The starting design was an 82-residue minibinder modelled with its beta sheet lying against a mostly helical surface of the target, a TfoX N-terminal domain-containing protein from Microbacteriaceae. All structures and outcomes described here came from computation, and none was measured in an experiment.

Target sequence: MVSSVAATESYENLAVLMRDEEGVAVTGDGLTVHGTVFAFLDGDDLVVELPAARGADLQERGIARAHAAEGSPARDWVRVDDQQLWPELAGEAHTFVGEPAVGGDS

Starting binder sequence: SLIATIRIKSLEEFKRKFPEYSKIFKGMYRGTVRDEDGNEYNVIYKARTQRAYVFLMRRAPGSTASPEEMERRVRRILRELQ

On the binder's fifth strand, F55 rested against target N13 and L17, while Y53 lay over target V16 and L17 and hydrogen-bonded to D20. From the fourth strand, binder I44 also touched L17, and K46 formed a hydrogen bond to the L17 backbone along with salt bridges to the acidic target loop residues D20 and E21. Binder R48 reached the D20 backbone from a loop. On the second strand, binder I24 sat against target P87 and E88, and F25 against G91.

The first variant swapped Y to V at position 53 and came out behind the starting design in the prediction. The tyrosine had covered target V16 and L17 while its hydroxyl reached D20. Valine is much shorter and has no polar group, so it probably could not do either job well. The variant could not be placed on the target with confidence, which left its contacts unknown.

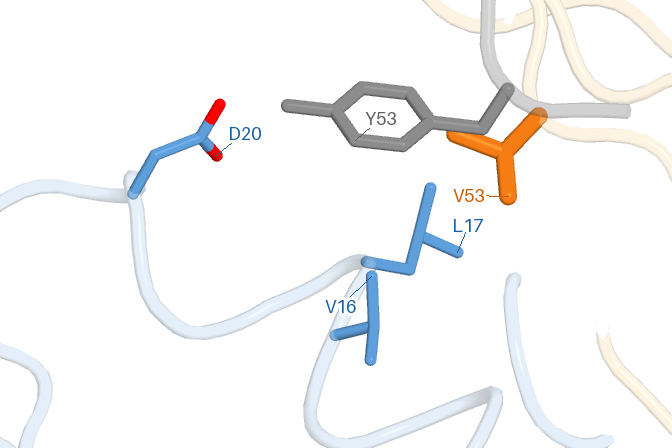
Y to V at binder position 53, with the old side chain in gray, the new one in orange, and target V16, L17 and D20 in blue. Only one of the repeated predictions is pictured each time, with dashes for its possible hydrogen bonds; the description keeps to bonds found in a majority of the models.

Swapping L to Y at position 2 gave a large predicted gain. On the binder's first strand, the leucine had only grazed target N13 and V16. The tyrosine settled against V16, and its backbone made a hydrogen bond to N13. Nearby, binder K46 picked up contact with L17 as F55 lost it. The larger, flat ring likely filled space beside the target helix that leucine had left open. This became the best design so far, and Y2 was carried forward.

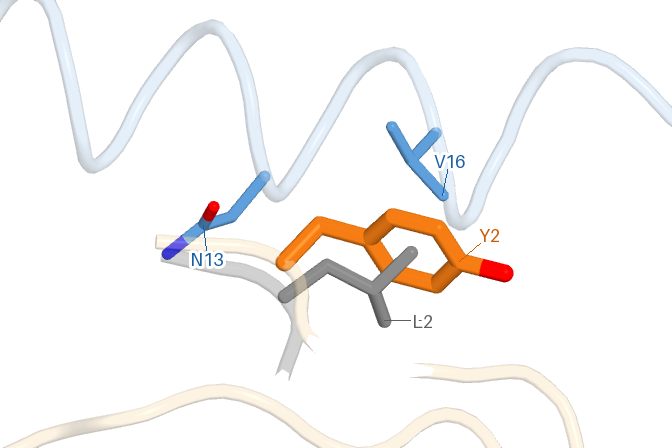
L to Y at binder position 2, beside target N13 and V16.

With Y to I at position 2, predicted binding was much weaker. Isoleucine skimmed target N13 and V16 much as leucine had, without the backbone hydrogen bond. Binder F25 also lost touch with E92 and F55 with V16, although R48 gained a bond to the D20 backbone. Both aliphatic residues had now trailed tyrosine here, suggesting that reach and shape mattered more than simply being hydrophobic.

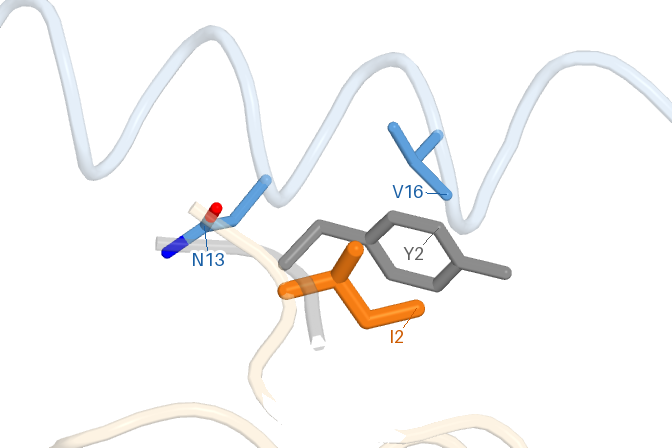
Y to I at binder position 2, with target N13 and V16.

Next came F to V at position 18, a poorer predicted binder than the best design so far. Neither residue at this binder loop position kept up any contact with the target. Elsewhere, binder K46 lost its salt bridge to D20 and I44 gained contact with P87. Removing a large ring may have altered how the binder supported its own sheet, but the contacts gave no direct explanation.

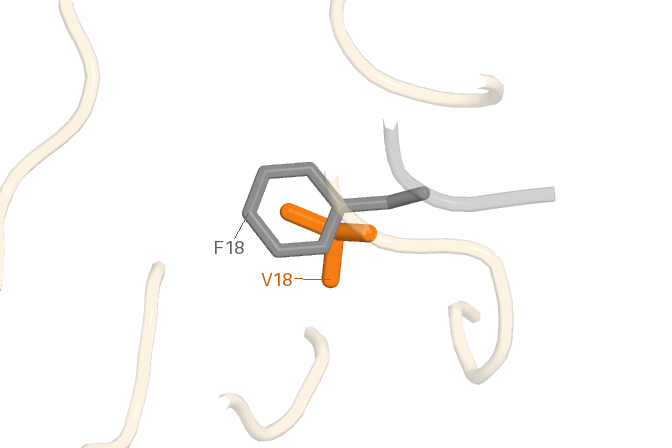
F to V at binder position 18, where no target residue is near enough to be drawn.

The modelled interface deteriorated sharply with F to Y at position 55. In the best design so far, the phenylalanine lay against target N13 and V16, and the variant yielded no reliable bound arrangement to compare with it. Tyrosine adds only a hydroxyl, but that group needs both room and a hydrogen-bonding partner, and this spot may have lacked one or the other.

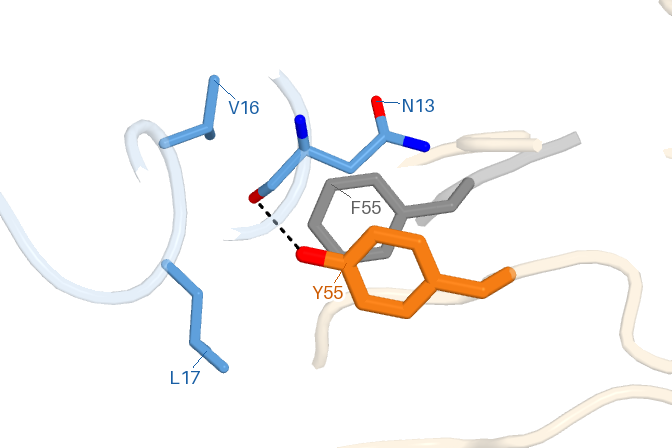
F to Y at binder position 55, near target N13, V16 and L17.

Changing M to L at position 57 produced a predicted loss. This residue sat further along the binder's fifth strand, and neither methionine nor leucine engaged the target consistently. The only contact change was that binder R30 lost its hydrogen bond to the backbone of target Q84. The branched leucine might have disturbed its neighbours, though the cause remained unclear.

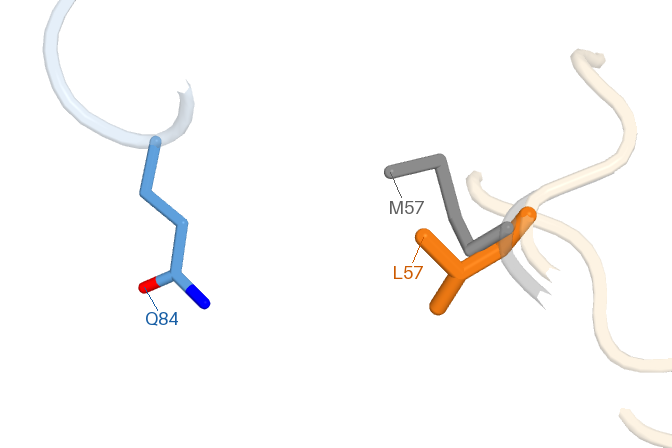
M to L at binder position 57, with target Q84.

The swap of F to D at position 55 also came out behind in the prediction. Where the ring had covered target N13 and V16, aspartate only brushed N13, and binder Y53 lost its hydrogen bond to D20. Binder Y2 made new contacts with N13 and R48 bonded to the D20 backbone, without making up the difference. A short, charged side chain was presumably a poor substitute for a broad nonpolar face next to V16.

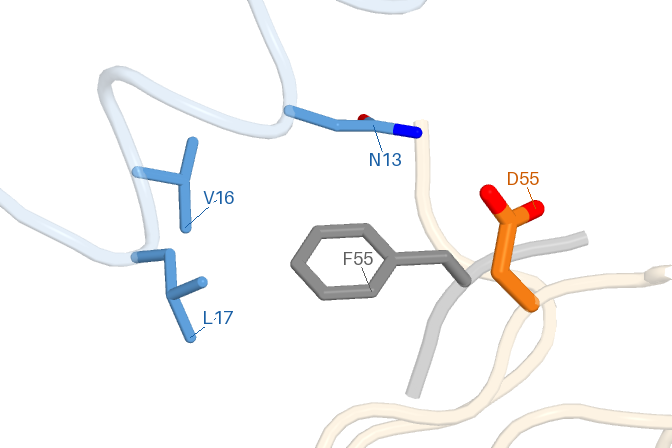
F to D at binder position 55, alongside target N13, V16 and L17.

With F to R at position 25, the modelled interface improved. The phenylalanine, on the binder's second strand, had been lying against target E88, G91 and E92. Arginine gave up E92, stayed against E88 and G91, and added a hydrogen bond to the G91 backbone. Its long stem can cover a surface while its tip donates hydrogen bonds, which plausibly suited a helix whose backbone is exposed at a glycine. The neighbouring glutamates may also have favored a positive charge, although no salt bridge appeared. R25 joined Y2 in the best design so far.

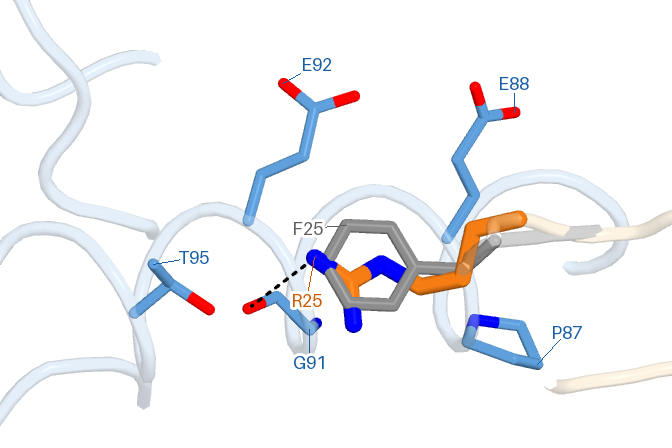
F to R at binder position 25, with target P87, E88, G91, E92 and T95.

The variant with Y to L at position 53 was a far poorer predicted binder. Tyrosine had been touching target L17 and hydrogen-bonding to D20, whereas leucine touched V16 instead, and the whole binder shifted. Binder Y2 lost its hold on N13 and V16 as I3 moved onto them, and R25 left E88 and formed a salt bridge with E21. The rearrangement suggested that Y53 helped fix where the sheet sat on the target.

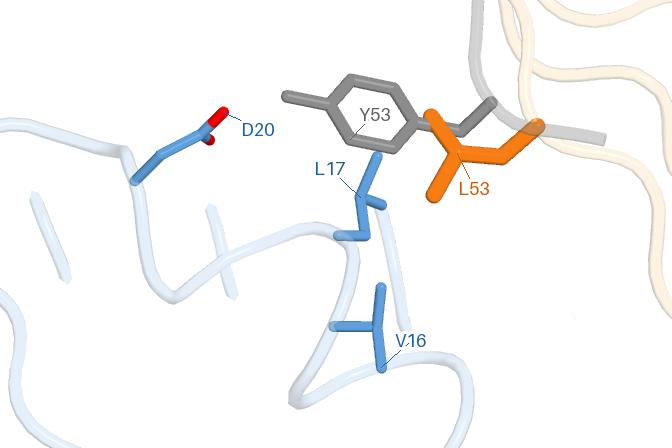
Y to L at binder position 53, near target V16, L17 and D20.

A large predicted loss followed from F to T at position 55. Threonine, though well suited to a strand, hardly reached target N13 and left V16 behind. Binder R51 and Y53 both lost their polar links to D20. Binder R25 traded E88 for E21 and H94, and I44 gained contact with P87. As with aspartate, taking away the ring seemed to loosen the neighbouring hold on D20.

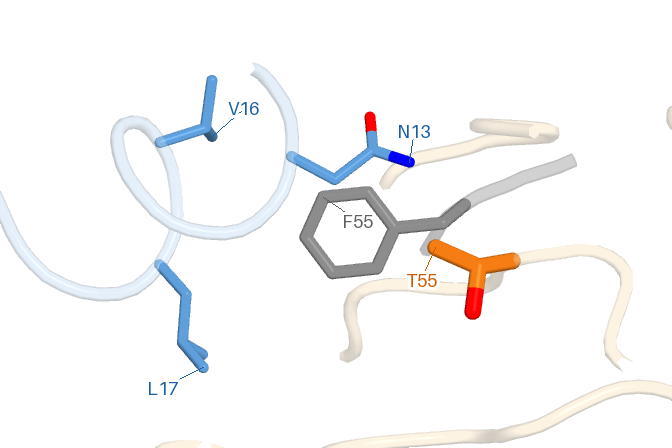
F to T at binder position 55, with target N13, V16 and L17.

Swapping T to K at position 49 made predicted binding stronger. The threonine, in the binder loop between the fourth and fifth strands, had made no lasting contact with the target. Lysine lay against D20 and hydrogen-bonded to its backbone. The extra length probably let it cross the gap, and its positive charge suited this acidic loop in general terms. The best design so far now carried Y2, R25 and K49.

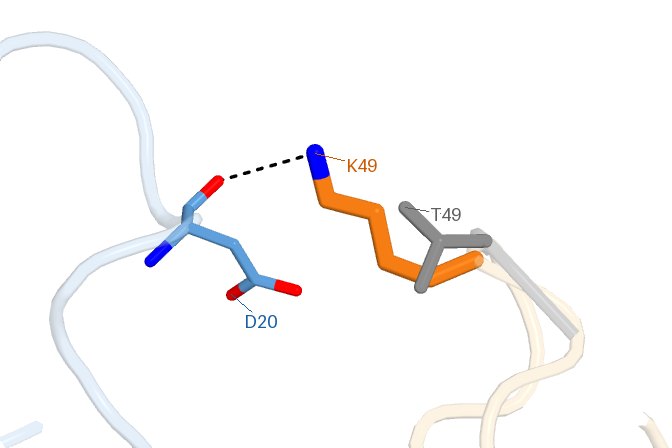
T to K at binder position 49, beside target D20.

Changing K to I at position 46 put the variant far behind in the prediction. The lysine had rested against target L17 and E21, bonded to the L17 backbone, and formed salt bridges with D20 and E21. Isoleucine kept none of this, and a new salt bridge from binder R48 to E21 did not compensate. Lysine's hydrocarbon stem and charged tip appeared well matched to a place where a nonpolar patch met an acidic loop.

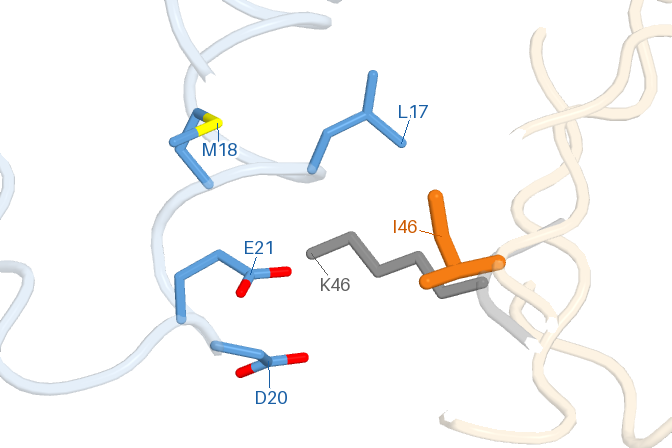
K to I at binder position 46, with target L17, M18, D20 and E21.

Predicted binding was much weaker for Y to M at position 53. Methionine lay against both target V16 and L17, and binder F55 gained contact with L17, but the hydrogen bond to D20 was gone. Nonpolar contact alone was evidently not enough. Valine, leucine and methionine all lack tyrosine's ring and its hydroxyl, so these swaps could not separate the value of the two features.

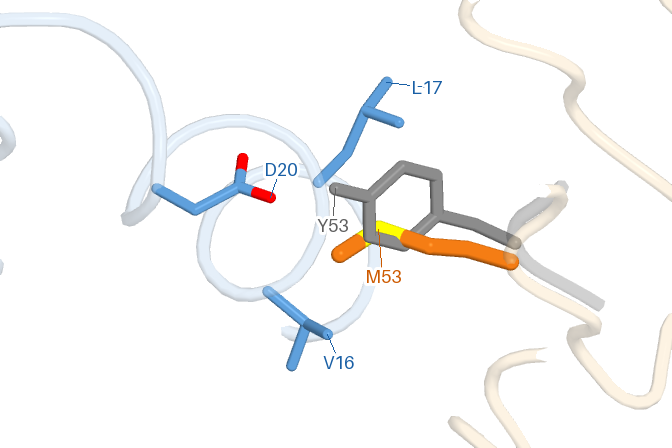
Y to M at binder position 53, near target V16, L17 and D20.

With F to P at position 55, the modelled interface deteriorated severely. No trustworthy placement on the target emerged. Proline removed the aromatic ring that had met target N13 and V16, and because it lacks a backbone NH and restricts backbone angles, it may also have distorted the binder's fifth strand.

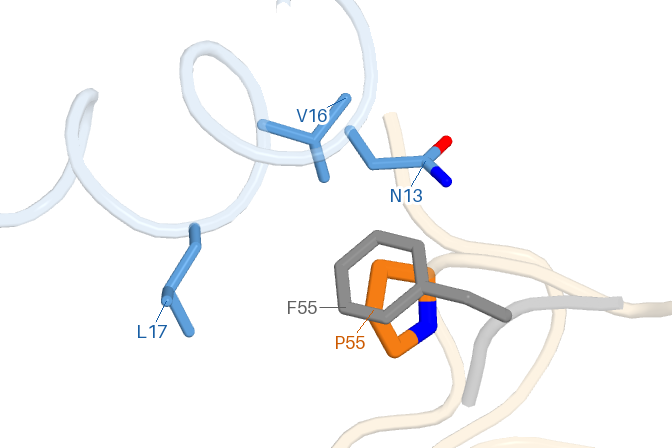
F to P at binder position 55, with the variant laid onto the earlier design's pose beside target N13, V16 and L17.

The swap of K to A at position 49 was a predicted loss. Alanine lost both the contact with target D20 and the hydrogen bond to its backbone, and binder K46 lost its own salt bridge to D20 as well. Together with the earlier threonine, this supported the idea that the position needed a long side chain to reach the target loop.

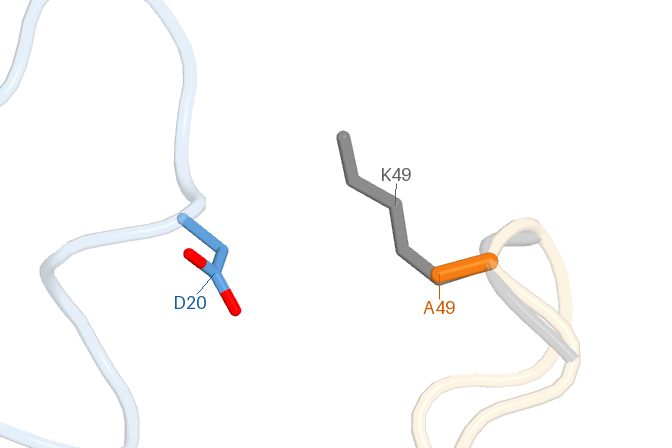
K to A at binder position 49, with target D20.

Swapping R to D at position 30 left predicted binding essentially unchanged. The arginine, on the binder's third strand, had hydrogen-bonded to the backbone of target Q84, while aspartate made no persistent contact. That bond apparently contributed little, which also made it an unlikely sole explanation for the loss at position 57. The best design so far kept R30.

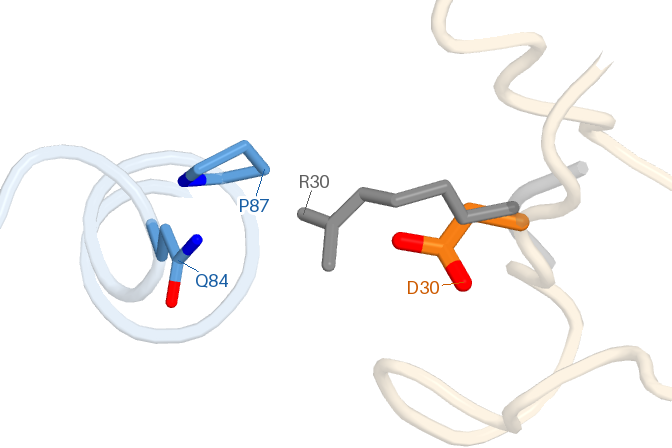
R to D at binder position 30, near target Q84 and P87.

The variant with K to N at position 46 came out far behind in the prediction. Asparagine managed a hydrogen bond to target E21, and binder Y53 gained contact with D20, but lysine's salt bridges and its hold on L17 disappeared. Since a polar replacement and a nonpolar one both fared badly, the position probably depended on length and positive charge, which both lacked.

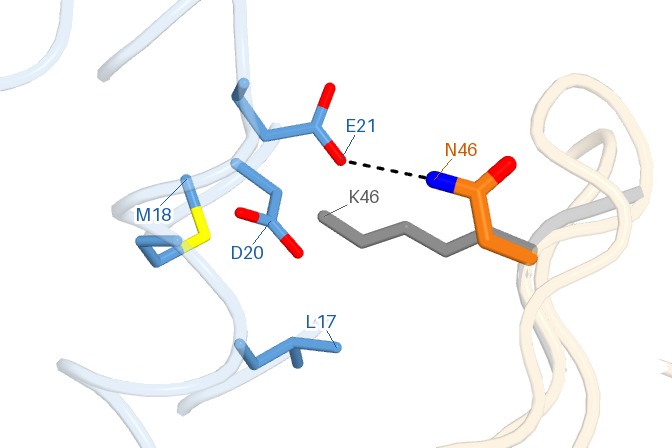
K to N at binder position 46, with target L17, M18, D20 and E21.

The best design overall carried three swaps: L to Y at position 2, F to R at position 25, and T to K at position 49. It was a far better predicted binder than the starting design, and its interface was modelled with confidence.

Final binder sequence: SYIATIRIKSLEEFKRKFPEYSKIRKGMYRGTVRDEDGNEYNVIYKARKQRAYVFLMRRAPGSTASPEEMERRVRRILRELQ

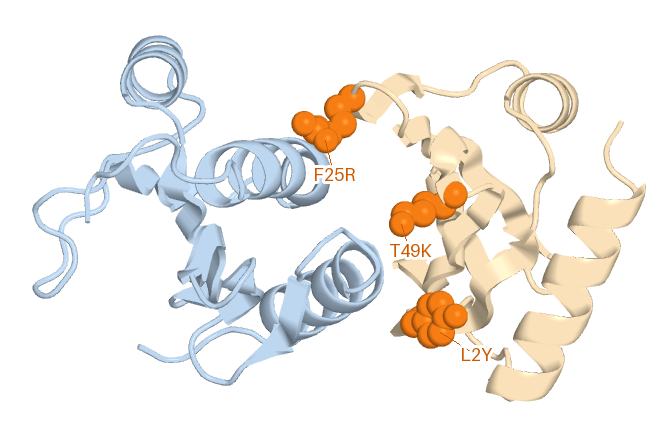
The whole final complex, with the target in pale blue, the binder in pale orange, and the side chains that differ from the start as orange spheres.

Taken together, the predictions favored aromatic side chains over the target's N13, V16 and L17 patch: tyrosine at binder position 2, phenylalanine at 55, and tyrosine at 53, where it also reached D20. At the acidic D20 and E21 loop they favored long, positive side chains, above all lysine at 46, with lysine at 49 adding to it. Against target E88 and G91, arginine at 25 was preferred to phenylalanine. Binder I24, I44 and R51 also contacted the target in the final model but were never varied, while position 30 tolerated a charge reversal.

The swaps to avoid, according to the predictions, were aliphatic residues at 2 or 53, shorter uncharged residues at 46 or 49, and every replacement tried for F55, even tyrosine. They also favored keeping F18 and M57, although neither held the target directly.